User: The target is a Bacillus restriction system protein containing an Mrr-like N-terminal domain, and the binder is a nanobody.

Target sequence: MTCRQKFKKGMLPPASKFRLEILTLLKERGNEGALIRELYPEIANNLNLSYEQREILVNSKAELRYHNFSRSACTTLAKKGLVRGKEEIEDKSRANRWFISKKGINYLNQIK

Starting design: EVQLVESGGGLVQPGGSLRLSCAASGFYFDWYAMSWVRQAPGKGLEWVATILGGGRKTDYVDSVKGRFTISRDNAKKSLYLQMNSLRAEDTAVYYCAKNEYPGRKFDYRGQGTLVTVSS

Folding the sequences together gives this model.
Amino acid sequence: MTCRQKFKKGMLPPASKFRLEILTLLKERGNEGALIRELYPEIANNLNLSYEQREILVNSKAELRYHNFSRSACTTLAKKGLVRGKEEIEDKSRANRWFISKKGINYLNQIK
Amino acid sequence: EVQLVESGGGLVQPGGSLRLSCAASGFYFDWYAMSWVRQAPGKGLEWVATILGGGRKTDYVDSVKGRFTISRDNAKKSLYLQMNSLRAEDTAVYYCAKNEYPGRKFDYRGQGTLVTVSS
């Protein structure tokens, strides 16, 4: 059963939880990194998103809201220097893979 | 300089077990996915298993799933392969390999350790 709900503040976990989960997943992957779409299932599972939460759409209906939250979290992490995009030199593909930075690893090591 | 030193091979009967070890040095071990590859007599290299840098994500060739377990100890800079329920077709030289991204290129591997499974 799908219910079309307008997104309201608090329907998804806070952005800080998305950021922490993404850092954790990228640390696990090391030099493999990840495309963000490879992380969506693990983010949803690890943040305990309900079926309803996983089905919330952005206002344009072009994509799932929690996917949008995850990409916004990556952008914020990159601005803070905690993740980095893939270097172009070694890859024929233009696919955007994310990698945890040294600063991001240190940040995770500081929090229990 | 990258160094990988495998050990723990030997002669074992079918159904037996062995644990292979690999000591790594000369690179930031925790960052890299690591693999075991093997070469049976007269055959090419066969990928066996891979473990990602953090140690939680693994993948195996179908023929060893449920019998082999790859693991790593990042503090000791060591890679392991626990091999159970060994079969004659597992006979090979086993190599520890540092994975380079993209793809599974095994340009950096050690000298190998021989595993012989025979009655």

How does it sit?

Expert: All structures here are computer models, and effects on binding are predicted from them, not measured. Numbering is sequential along each chain, not an antibody scheme.

In CDR1, Trp31 rests against target Gly30, Asn31 and Ile100, while Tyr32 also touches that asparagine. Binder Trp31, Ala33 and CDR3's Asn99 make backbone hydrogen bonds to it. In CDR2, Gly54 and Arg56 bond to Glu28 on a target helix, Leu52 lies against target Arg29 and Glu32, and Lys57 forms a salt bridge with target Glu42.

This is the first template, meaning the best design so far, on which each candidate is built and against which it is judged.

User: What happens with Tyr32, Gly55 and Tyr101 all changed to Leu?

Expert: Tyr32 touches target Asn31, while the other two only graze the target. Predicted binding is much weaker, with no reliable pose, and no single substitution can be blamed.

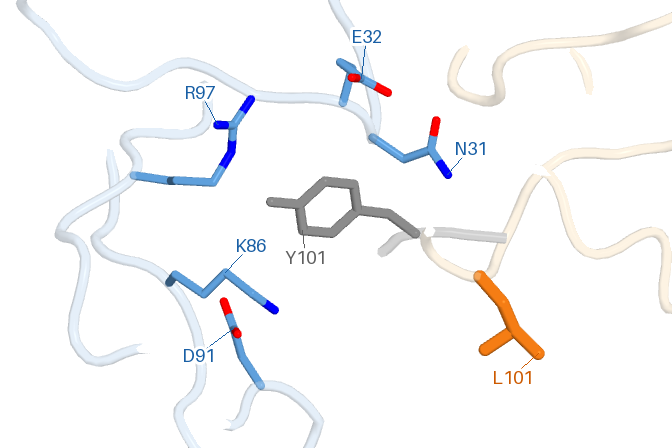
Tyr101 to Leu, overlaid on the template's pose, with the old side chain gray, the new orange, and target residues including Asn31 and Glu32 blue. Only one of the repeated predictions is pictured each time, with dashes for its possible hydrogen bonds; the text goes by what most predictions agree on, which may be fewer bonds.

User: And Trp31 to Leu with Gly54 to Thr?

Expert: Trp31 covers the target's Asn31 loop, and Gly54 bonds to the backbone of target Glu28. The predicted loss is large, and the binder's placement becomes uncertain. Losing the ring, crowding CDR2, or both could be responsible.

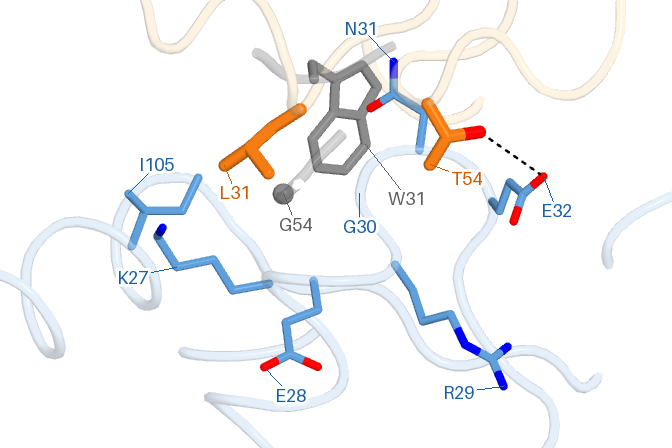
Trp31 to Leu and Gly54 to Thr near target Glu28, Gly30 and Asn31.

User: What about Trp31 to Tyr with Tyr101 to Phe?

Expert: Trp31 lies on that loop, and Tyr101 brushes target Asn31, Glu32, Asp91 and Arg97. This candidate scores above the template and replaces it. Tyr31 keeps the tryptophan's contacts, Phe101 settles against target Glu32, and binder Tyr28 now meets target Lys102 and Ile105. The added packing may explain the pair's benefit.

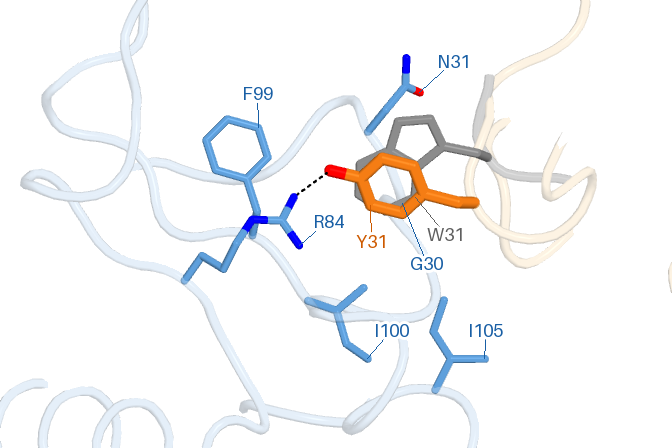
Trp31 to Tyr beside target Gly30, Asn31 and Ile100.

User: Tyr28 to Ser, Ala33 to Leu and Leu52 to Tyr?

Expert: Tyr28 has those new contacts, Ala33 bonds to target Asn31, and Leu52 touches target Arg29 and Glu32. The candidate scores far below the template. No dependable pose emerges, so crowding by the two larger side chains is only a guess.

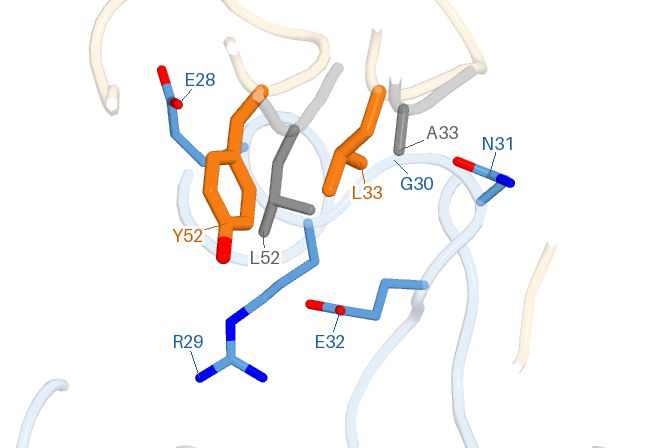
Leu52 to Tyr and Ala33 to Leu near target Arg29, Asn31 and Glu32.

User: How about Arg56 to Tyr with Asn99 to Ser?

Expert: Arg56 leans on and bonds to target Glu28, and Asn99 bonds to target Asn31. Together the substitutions bring a large predicted loss, with no trustworthy pose to explain it.

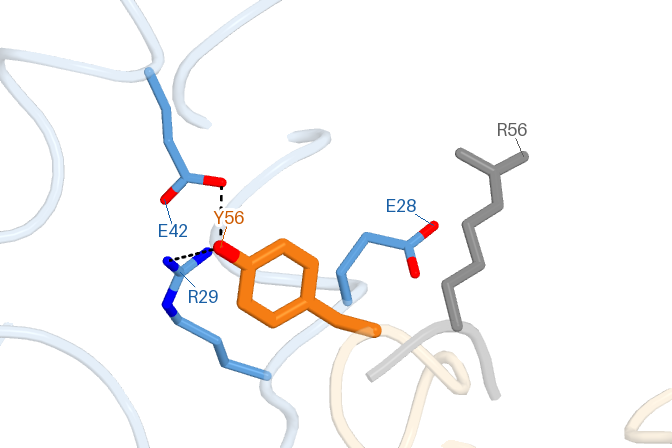
Arg56 to Tyr near target Glu28, Arg29 and Glu42.

User: Tyr28 to Asp alone?

Expert: The ring rests on target Lys102 and Ile105. Predicted binding is essentially unchanged, and the template keeps Tyr28. Asp28 makes no lasting contact, suggesting that this packing is dispensable.

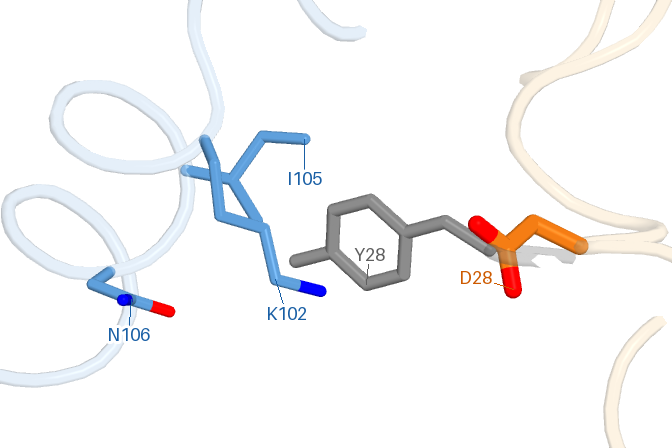
Tyr28 to Asp beside target Lys102, Ile105 and Asn106.

User: Tyr31 to Leu alone?

Expert: Tyr31 covers target Gly30, Asn31 and Ile100 and pairs with the asparagine's backbone. Predicted binding is far weaker, without a settled pose. Leucine could make the same backbone bond, so the broad aromatic face probably matters.

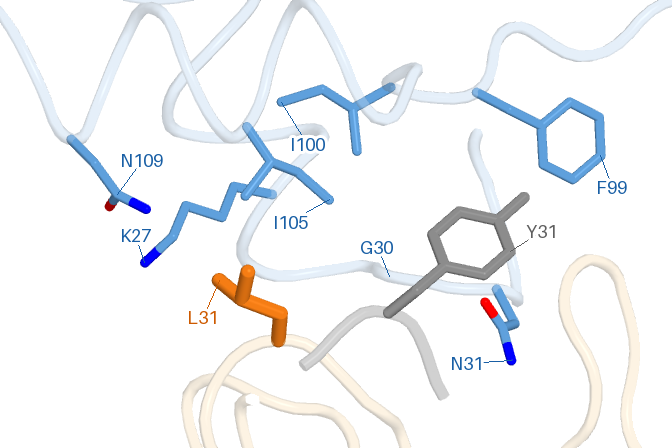
Tyr31 to Leu near target Gly30, Asn31 and Ile100.

User: And Tyr31 to Gln?

Expert: The same contacts are at stake. This scores far below the template and gives no reliable placement. A flexible polar side chain apparently cannot stand in for the ring either.

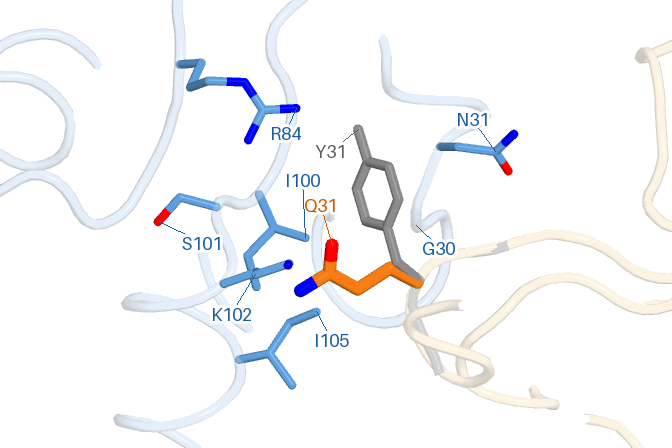
Tyr31 to Gln, overlaid on the template's pose, near target Asn31, Arg84 and Ile100.

User: What do Gly53 to Ala, Lys57 to Arg and Asn99 to Ser do?

Expert: Gly53 skims the target helix around Glu28. Lys57 contacts target Glu28 and Glu42, close to the like-charged Arg29, and Asn99 bonds to target Asn31. The result is a predicted gain, and all three enter the template.

Arg57 and Ser99 preserve the old contacts. Ala53 adds a backbone-to-backbone hydrogen bond with target Glu28, which also gains a bond from binder Gly55 and packing from Leu52. CDR2 seems better seated, though no substitution is isolated.

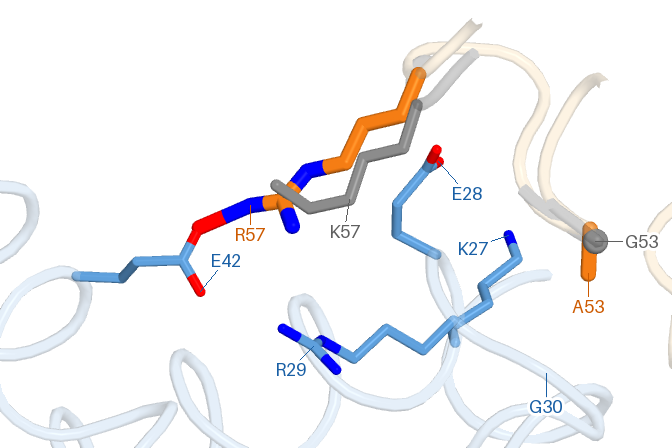
Lys57 to Arg and Gly53 to Ala near target Glu28, Arg29 and Glu42.

User: Tyr28 to Lys, Arg56 to Asn and Pro102 to Lys?

Expert: Tyr28 meets target Lys102 and Ile105, Arg56 holds target Glu28, and Pro102 grazes target Arg94. A large predicted loss follows. Asn56 adds a hydrogen bond to target Glu28, but binder Leu52 and Gly55 let go of it. The new Lys28 approaches target Lys102, and the binder's own Lys102 approaches target Arg97, so charge repulsion is plausible.

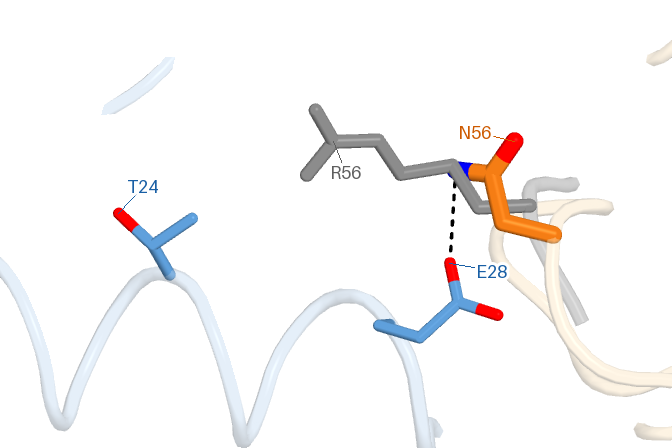
Arg56 to Asn beside target Thr24 and Glu28.

User: What of Tyr31 to Ile, Arg57 to His and Pro102 to Gln?

Expert: In this template Tyr31 also reaches target Ile105 and hydrogen-bonds to target Arg84. Arg57 pairs with target Glu42, while Pro102 has little contact. Predicted binding is much weaker. Ile31 retains only the backbone bond and His57 loses the salt bridge, which probably outweighs Gln102's new contacts with target Glu32.

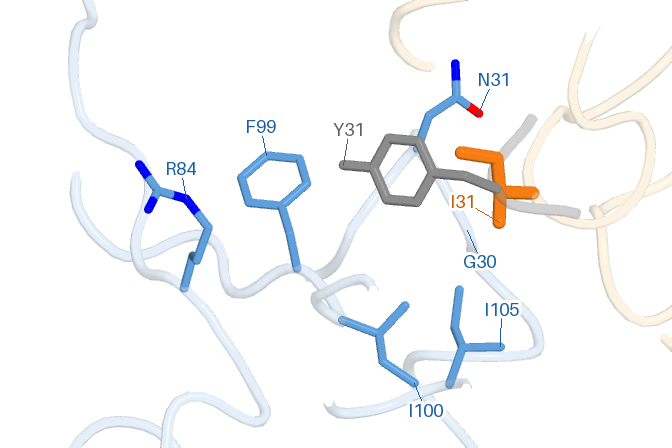
Tyr31 to Ile near target Asn31, Arg84 and Ile105.

User: Tyr32 to Phe, Arg56 to Tyr and Phe101 to Tyr?

Expert: These lie against target Asn31, Glu28 and Glu32, respectively. The candidate scores below the template. All those contacts survive, and Tyr101 adds others with target Arg94 and Arg97, so the contacts do not explain the result.

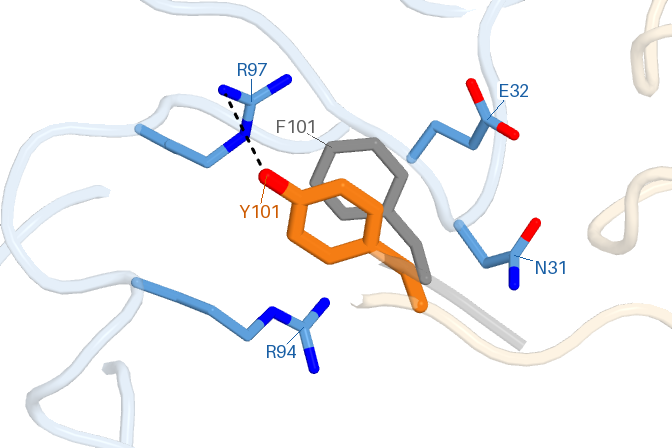
Phe101 to Tyr near target Glu32, Arg94 and Arg97.

User: And Tyr31 to Trp, Phe101 to Tyr and Pro102 to Ala?

Expert: Tyr31 spans target Asn31, Arg84, Ile100 and Ile105, Phe101 touches target Glu32, and Pro102 brushes target Arg94. Predicted binding is weaker. Trp31 stays on the loop and bonds to target Ile100's backbone, but gives up the Arg84 bond and packing on both isoleucines. Tyr101 and Ala102 hardly reach the target, so thinner packing may be the cause.

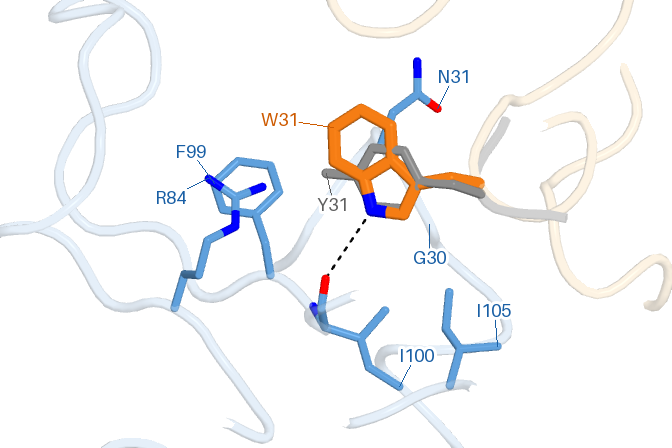
Tyr31 to Trp near target Asn31, Arg84 and Ile100.

User: Tyr32 to Trp alone?

Expert: Tyr32 sits against target Asn31. The substitution gives a predicted gain and joins the template. Trp32 touches the same residue, and its larger ring perhaps covers the asparagine more fully.

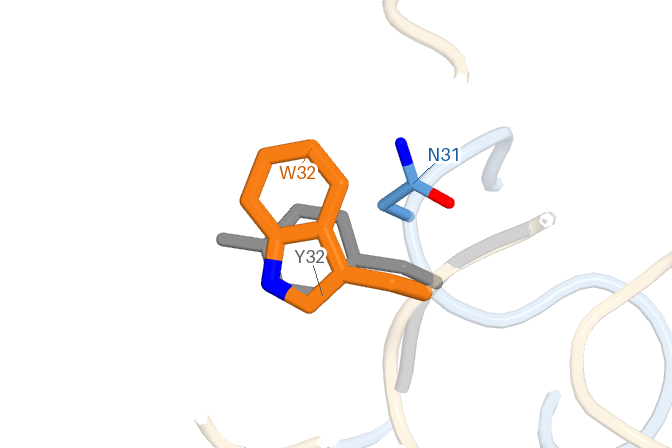
Tyr32 to Trp beside target Asn31.

User: Leu52 to Tyr, Gly54 to Ser and Phe101 to Tyr?

Expert: Leu52 contacts target Glu28 and Arg29, Gly54 bonds to that glutamate's backbone, and Phe101 now meets target Asn31 and Glu32. This scores far below the template. Tyr101 gains contacts, including a bond to target Glu88, and Ser54 keeps the backbone bond. However, Tyr52 shifts to target Glu32, and binder Ala53 and Gly55 lose their bonds to target Glu28. Extra bulk may be unseating CDR2.

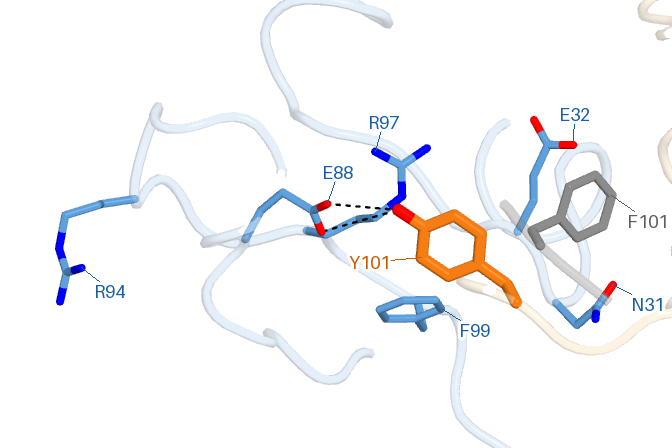
Phe101 to Tyr near target Glu32, Glu88, Arg97 and Phe99.

User: What about Trp32 to Leu?

Expert: Trp32 rests on target Asn31. The predicted loss is large. Leu32 still touches it, while binder Leu52 loses contact with target Glu28. A flat ring probably suits the asparagine's planar amide better than a branched chain does.

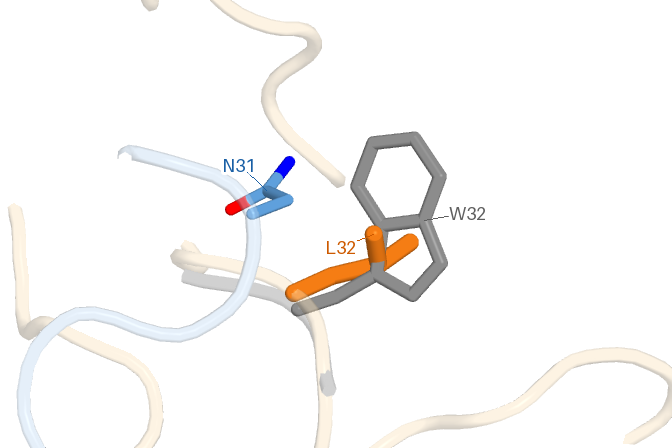
Trp32 to Leu beside target Asn31.

User: And Phe101 to Ala?

Expert: Phe101 lies across target Asn31 and Glu32. With alanine, predicted binding is weaker. Ala101 only grazes the asparagine and seems too short to replace that packing.

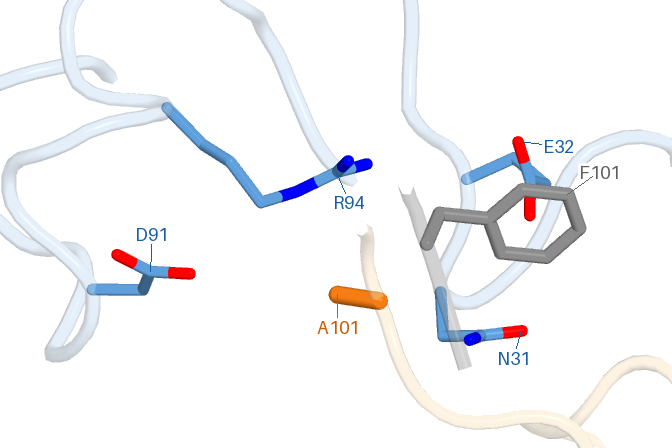
Phe101 to Ala near target Asn31 and Glu32.

User: Which design ranks highest, and what does this target want?

Expert: The best carries Trp31 to Tyr, Tyr32 to Trp, Gly53 to Ala, Lys57 to Arg, Asn99 to Ser and Tyr101 to Phe. It scores far above the start, with a confidently predicted interface.

Final design: EVQLVESGGGLVQPGGSLRLSCAASGFYFDYWAMSWVRQAPGKGLEWVATILAGGRRTDYVDSVKGRFTISRDNAKKSLYLQMNSLRAEDTAVYYCAKSEFPGRKFDYRGQGTLVTVSS

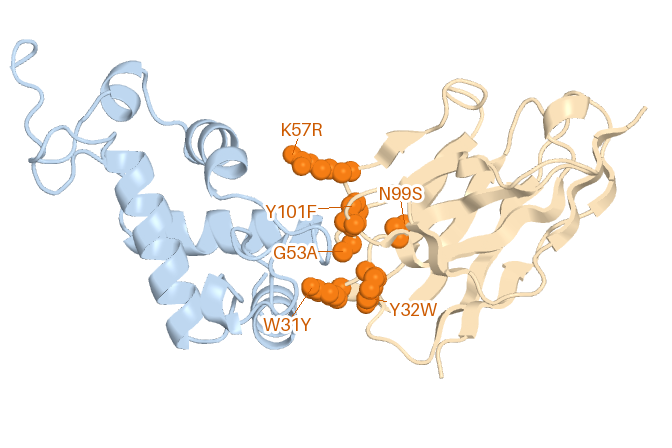
The final complex, with the target pale blue, the binder pale orange and side chains that differ from the start as orange spheres.

The predictions favor two anchors. Around the target's Asn31 loop they favor aromatic binder residues: Tyr31, which also bonds to target Arg84, a broad Trp32, and Phe101, supported by backbone bonds from Ala33 and Ser99. At target Glu28 they favor a close-fitting CDR2, with Leu52 for packing, small residues at 53 to 55 for backbone bonds, Arg56 alongside, and Arg57 reaching target Glu42. This second anchor's preferences are less certain because they come from combined substitutions.

Binder position 28 appears more forgiving. The predictions argue against removing the rings at binder positions 31, 32 and 101 and, more tentatively, against adding bulk at 52 or 54 or placing positive charges near target Lys102 and Arg97.